Design review of a minibinder against a Flavobacteriaceae sensor of ECF-type sigma factor

The target was the sensor of ECF-type sigma factor from Flavobacteriaceae, possibly a single domain of it: MKKIITILVLLISFSAFAQRGGKMNERIKAQKTAFITDKLSLTADEAAKFWPIYNAFEVKQDKIKSKDLKAVKKKIRSNPDMSDAEADELLSKILKAETELHEARTQLVKDLKKVISSKKIIRLKAAEDEFNRKLLQRLREFREKRKNKN

The starting binder was: QPFTPDDIDDDEQLERFRQFVRSALEDPGEEGDAAFQEALAIARSNDELLQVVADAVYEVYENQ

A model of the two together, with the target as the first chain:
């Protein structure tokens, strides 16, 4: 009986730790979701359709950036004496990744046009930029409030 | 070490940036302030780096 309780406490603690890390990331993501939903004036129905599409695009974008472009940039930085053949291969990989990013953005717009007006879609970039600026300001303020607490 | 967004393009450089941010946050004085302002300037146009800074801020200061 005590052993089962100990195992349950460990499982609960592990879940709380994982939830804590996810809770902080989910907090920022929830703030972005609420901010963009408001800035684009999405109705509840529009938001329910918008966010799965937008989130799928972000996953695809991150995969291309982290899998393809990071590896190429690392090889360029670490090999200043590369041959022309090596340089040609890396250039081809860069151009392919940039093409895939453009295609992903194009598909995002096509998918969003099915669920929200183009007037709302054109505002998306500005809404994203404004959220990032507000997050930066909030991080400065958070540090100012906390840096001397003791 | 100074950073630019283009220099932070693999996991090793990202970890160096994370440690830079963390060191700045652990120093409440003017040197920490200057380092933190530099970290924010670097992250201004890069969502991945901004997430790193945000995570570090909450990790260091969120002691409830």

All structures and effects on binding described here were computed by a prediction model, and none was measured in the laboratory.

The first candidate made the changes Q13W, L40Y and D47N, and ranked far lower than the start. The model could not place it reliably. The binder's L40, in helix 2, had rested against the target's L136, L139 and R140, while Q13 and D47 had only grazed the target. Tyrosine may have been too bulky at 40, but no change was tested alone.

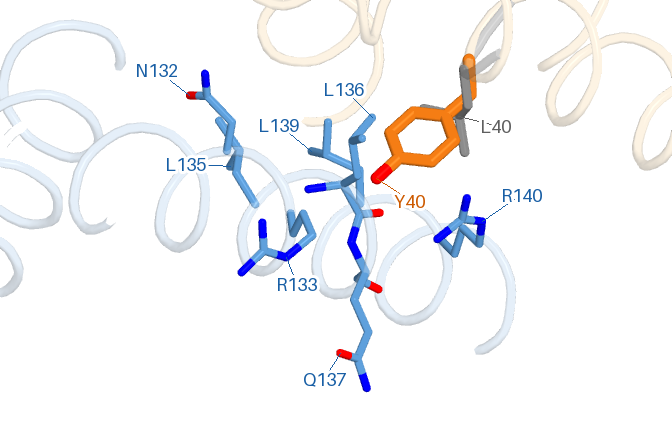
L40Y near target L136, L139 and R140, overlaid on the earlier pose, with the old side chain gray, the new one orange and target residues blue. Each close-up shows one of several predicted models, with close polar atoms joined by dashes; some don't hold up in repeat predictions, and the text doesn't count them.

With L25I, F36E and L50I, the binder was much less likely to bind, by the model, and had no dependable pose. F36 in helix 2 had covered target L139 and R143, and L50 in helix 3 had met target L135 and L136. Putting a charge against this largely hydrophobic surface was a plausible cause.

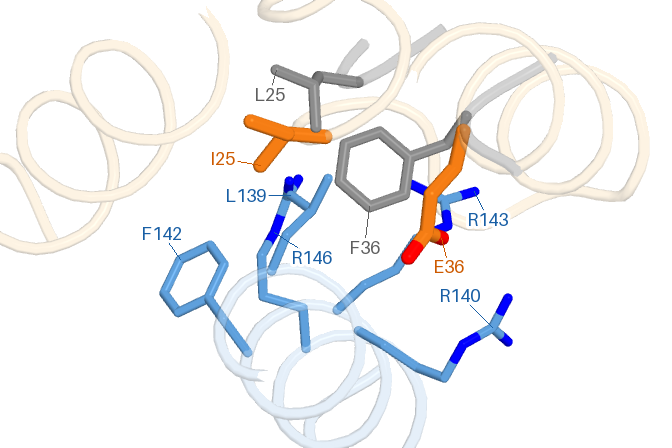
F36E and L25I beside target L139, F142 and R143.

D27E with E48W ranked far lower, leaving the binding mode uncertain. The backbone of binder loop residue D27 had hydrogen-bonded to target R143, and E48 in helix 3 had formed a salt bridge with target K70, which tryptophan could not replace.

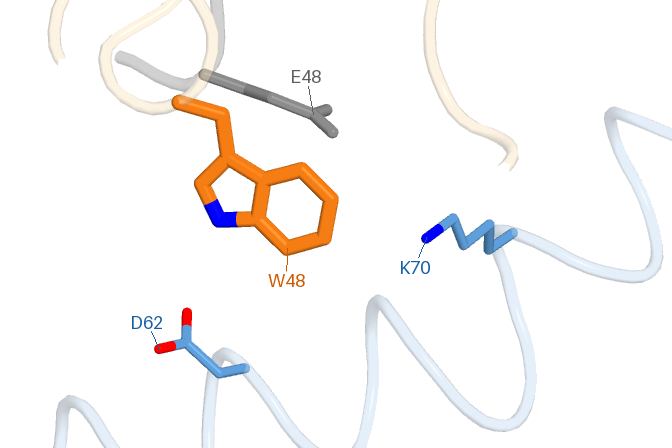
E48W near target D62 and K70.

A24L, R44E and L50M together were predicted to weaken binding greatly, and no convincing complex emerged. The backbone of binder A24, in helix 1, had bonded to target R143, while R44 and L50 both lay against target L136. Any of the three could have been responsible.

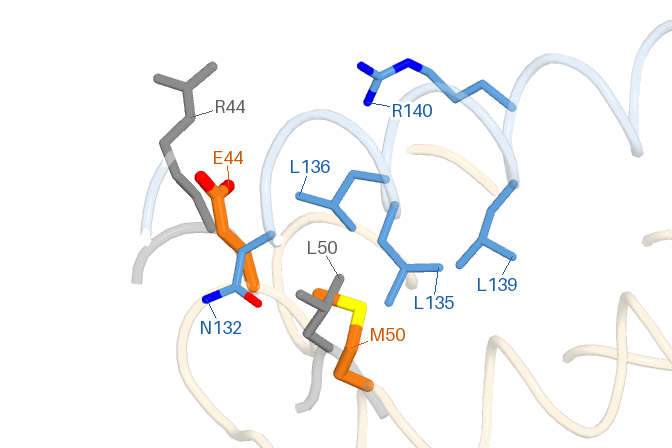
L50M and R44E near target N132, L135 and L136.

Q37E with D55Q ranked higher and became the current lead. In helix 2, Q37 had made no lasting contact, whereas E37 lay along target R140 and formed a salt bridge with it. In helix 3, Q55 settled against target M24, which the shorter aspartate had only brushed. Complementing a positive charge and removing a charge beside methionine could both have helped.

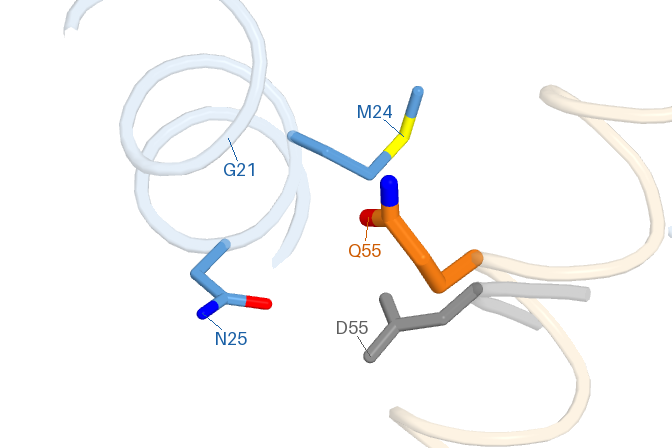
D55Q beside target G21, M24 and N25.

A candidate adding L40Y, Y58F and N63Q was expected to be a much weaker binder than the current lead, and could not be placed with confidence. Binder Y58, in helix 3, had touched target M24, L139 and F142, while N63 had no steady partner. The recurrence of L40Y raised suspicion of that tyrosine without isolating it.

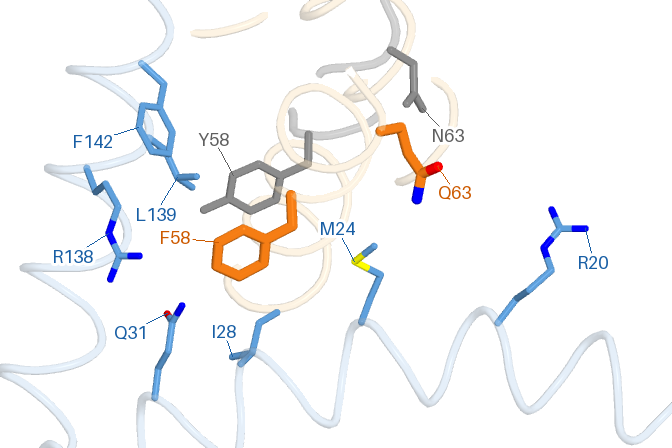
Y58F and N63Q, with target M24, L139 and F142 among the residues drawn.

D9L and V57F were predicted to destabilize the complex. Binder loop residue D9 gave up its salt bridge with target R77, and leucine only skimmed target K70. In helix 3, F57 kept valine's contacts with target L139 and F142 and also reached R143. However, the pose shifted and binder A54 left target L139, suggesting that the ring needed more room than was available.

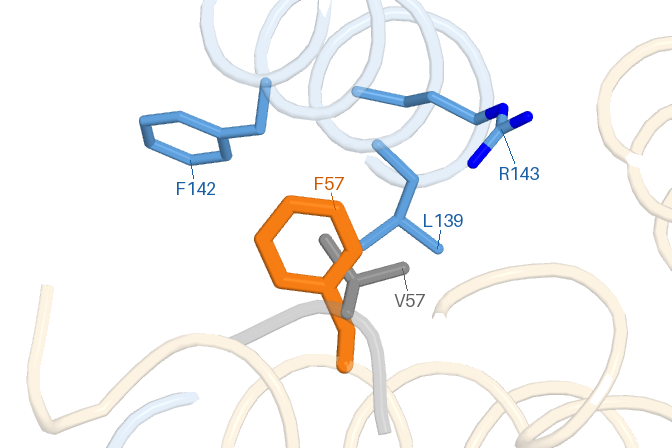
V57F against target L139, F142 and R143.

The combination of D10M, A24S and D27L ranked lower. Binder loop residue D10 had formed salt bridges with target K74 and R77, which methionine could not make. The backbone hydrogen bonds from binder positions 24, 25 and 27 to target R143 also vanished, and new contacts elsewhere apparently did not compensate.

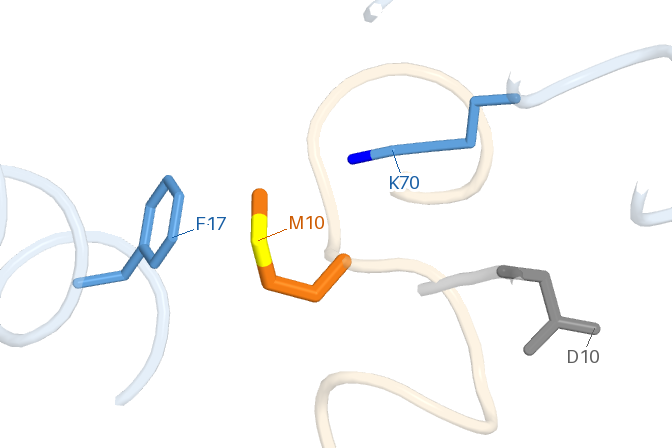
D10M near target F17 and K70, with the old binder overlaid on the new pose.

D33S with A54L made the binder less likely to bind, by the model. In helix 2, serine kept a hydrogen bond to target R143 but lost aspartate's salt bridges with R143 and K147. In helix 3, L54 added contact with target I28, yet neighbouring Q55 came away from target M24. Lost charge pairing or crowding could explain the result.

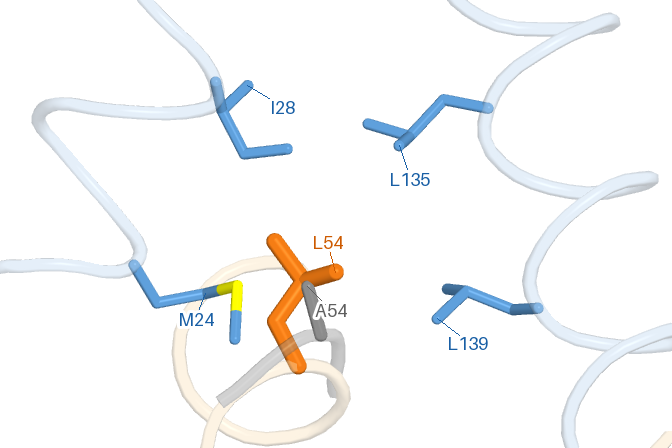
A54L among target M24, I28, L135 and L139.

D10W, D33E and E37H ranked far lower, with no trustworthy pose. All three altered binder acids that had paired with the target: D10 with K74 and R77, D33 with R143 and K147, and E37 with R140. Only position 33 kept its negative charge, so weaker charge complementarity was a reasonable inference.

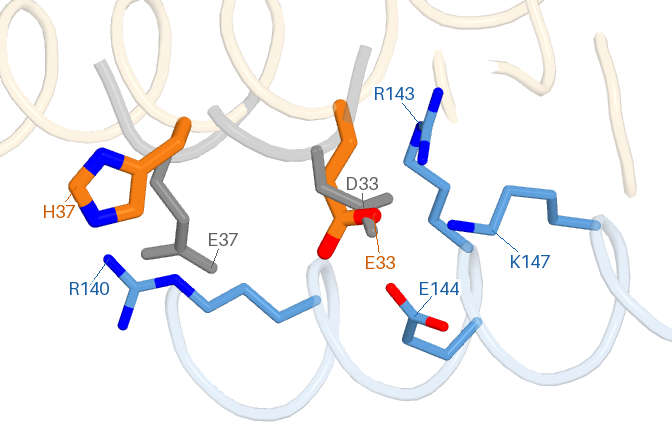
D33E and E37H near target R140, R143, E144 and K147.

D33Y and L50R were predicted to destabilize the complex severely, and the model found no reliable arrangement. Tyrosine removed the binder's charge facing target R143 and K147, while arginine brought a charge to the site beside target L135 and L136. Both seemed chemically ill suited.

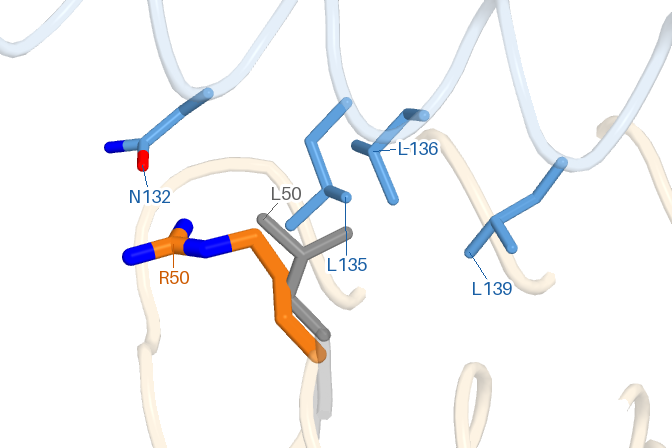
L50R near target N132, L135, L136 and L139.

The candidate carrying L40M, R44F and Q51A was expected to be a stronger binder and became the current lead. In helix 2, M40 preserved leucine's contacts with target L136 and R140. R44 had touched only target L136, but F44 spread across D129, N132, R133 and L136, and its backbone hydrogen-bonded to N132. In helix 3, the small A51 fitted against target M24 and N25. The broader coverage by phenylalanine was an attractive explanation, though the three changes shared the credit.

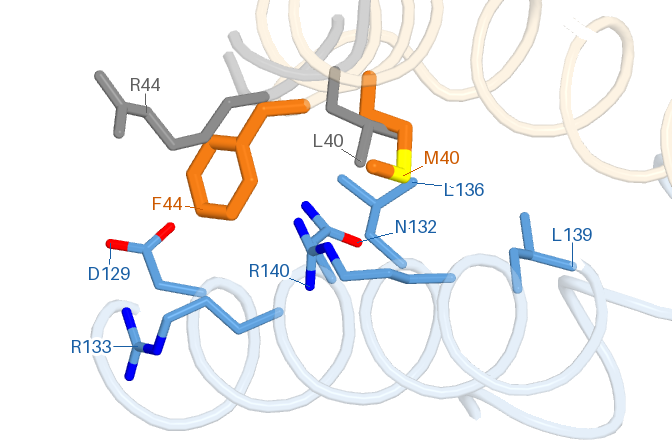
R44F and L40M against target D129, N132, R133, L136 and R140.

D9N, D10N and M40Q ranked lower than this lead. Both binder asparagines lay against target K70, but the loop's salt bridges with target K74 and R77 were gone. Q40 gained a hydrogen bond to target R140, while binder E37 lost its salt bridge to that residue. Neutral amides appeared to be a poor trade for those charge pairs.

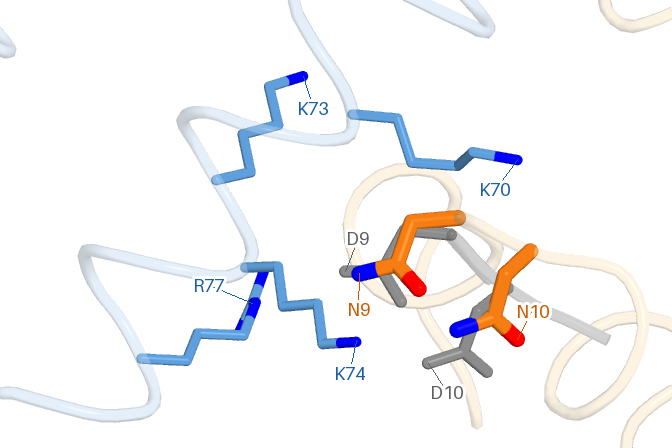
D9N and D10N near target K70, K73, K74 and R77.

L25F with N63R was predicted to weaken binding. In helix 1, F25 extended beyond target R143 to F142 and R146, while R63 found no stable partner. Binder P28 parted from target K147, A54 from L139 and D47 from K32, so the larger ring may have unsettled the surrounding fit.

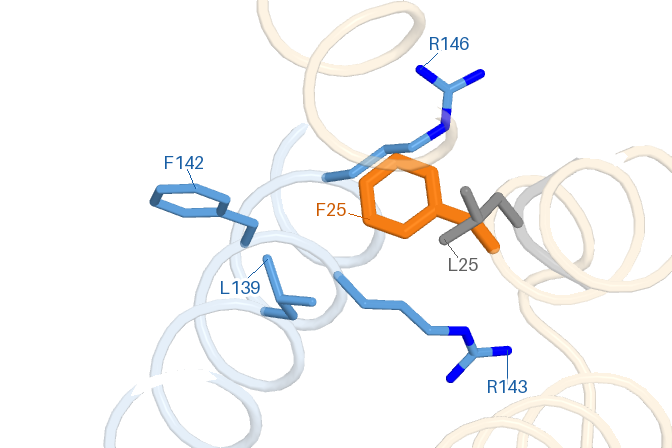
L25F beside target F142, R143 and R146.

After D33S and E37K, the binder was far less likely to bind, by the model. Binder S33 offered target R143 and K147 hydrogen bonds in place of salt bridges, and K37 no longer engaged target R140. Stripping negative charge from helix 2 and adding a positive one probably worked against this basic stretch of the target.

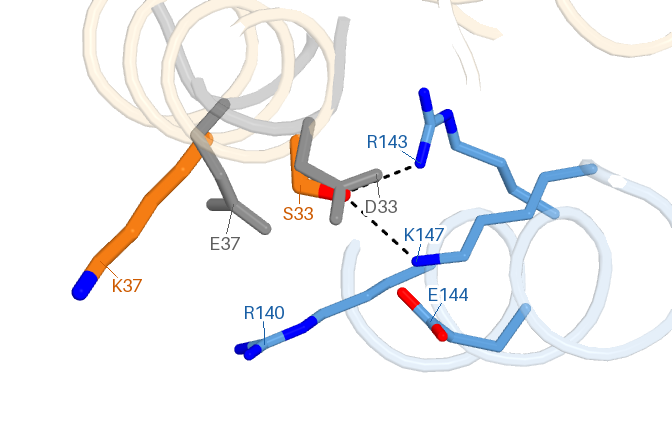
D33S and E37K facing target R140, R143, E144 and K147.

E37V and Q55F ranked far lower, and the placement became unreliable. Valine could not maintain the binder's salt bridge with target R140, and phenylalanine added bulk where Q55 had met target M24. Their separate effects remained unknown.

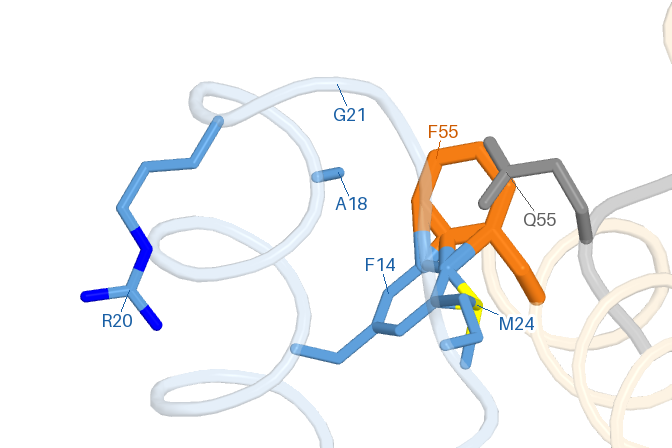
Q55F near target F14, R20, G21 and M24.

D33E with A54D was expected to give a much weaker binder. Binder E33 retained the salt bridges with target R143 and K147, which pointed suspicion toward position 54. There, aspartate paired with target R27 but also pressed against I28 and L139, and binder A51 lost target M24. Holding a charge against hydrophobic side chains likely cost more than the new pair returned.

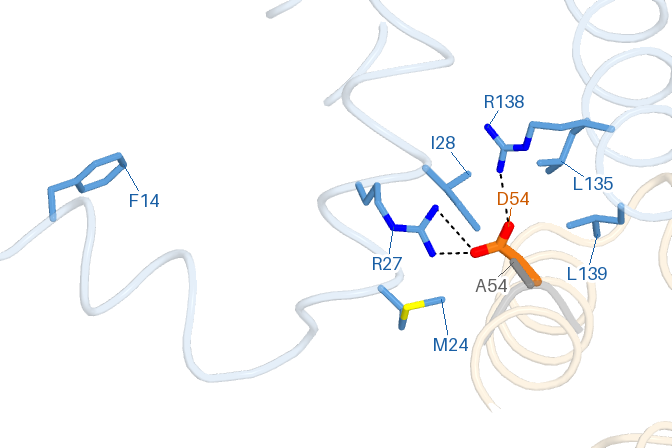
A54D among target M24, R27, I28 and L139.

D47E and A51G left the ranking essentially unchanged and were not kept. In helix 3, E47 lost aspartate's salt bridge with target K32 and stayed near the like-charged target E58. G51 made only faint contact with target M24, N25 and I28. These binder contacts appeared dispensable, at least in combination.

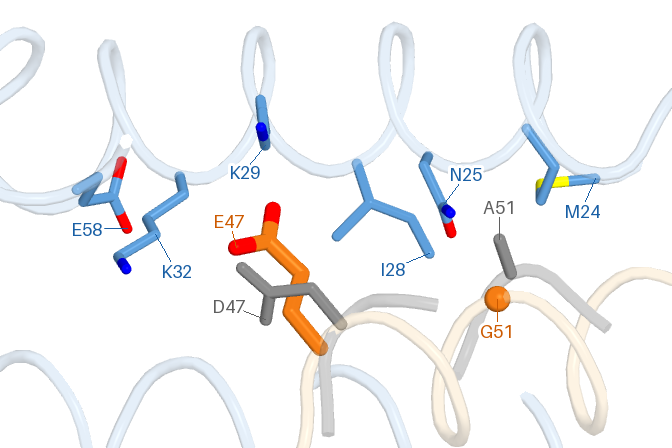
D47E and A51G near target M24, N25, K32 and E58.

D9V and S45D were predicted to strengthen binding and were carried forward. Binder V9 lost the salt bridge with target R77 and only grazed K70, but neighbouring I8 gained contact with target K65, L69 and K70. In the loop after helix 2, serine had hardly reached target N132, whereas D45 formed a salt bridge with K125, despite lying near the like-charged D129. Either gain could have mattered, and the charge at position 9 was evidently not essential.

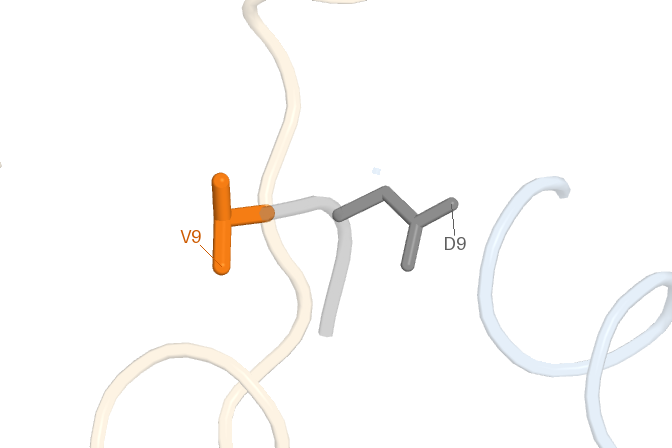
D9V with the old binder overlaid on the new pose and no target residue near enough to draw.

That candidate was the best overall, ranking far higher than the start with a confidently predicted interface. It carried D9V, Q37E, L40M, R44F, S45D, Q51A and D55Q, in this sequence: QPFTPDDIVDDEQLERFRQFVRSALEDPGEEGDAAFEEAMAIAFDNDELLAVVAQAVYEVYENQ

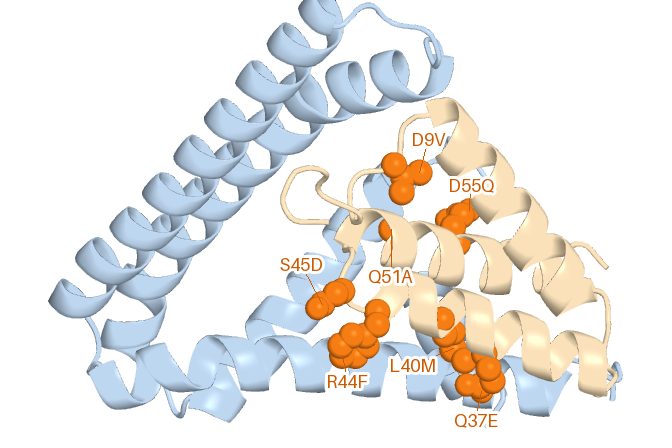
The whole final complex, with the target pale blue, the binder pale orange and side chains that differ from the start as orange spheres.

The predictions favored a hydrophobic centre over target L135, L136, L139 and F142, supplied by binder F36, M40, F44, L50, A54 and V57, with Y61 reaching along target F142, R143, R146 and K147. An aromatic ring suited position 44, leucine or methionine suited 40, and compact side chains suited 54 and 57. Binder A51 and Q55 covered target M24.

Around that centre, the model favored acids facing the target's basic residues: D10 and E12 toward R77, D33 toward R143 and K147, E37 toward R140, D45 toward K125 and E48 toward K70. The binder backbone at 25 and 27 also held target R143. Candidates ranked lower when they removed the acids at 10, 33, 37 or 48, put charges at 36, 50 or 54, replaced L50 at all, or put larger side chains at 25, 54 or 57 or tyrosine at 40. Because every candidate combined changes, these were patterns in the predictions rather than isolated effects.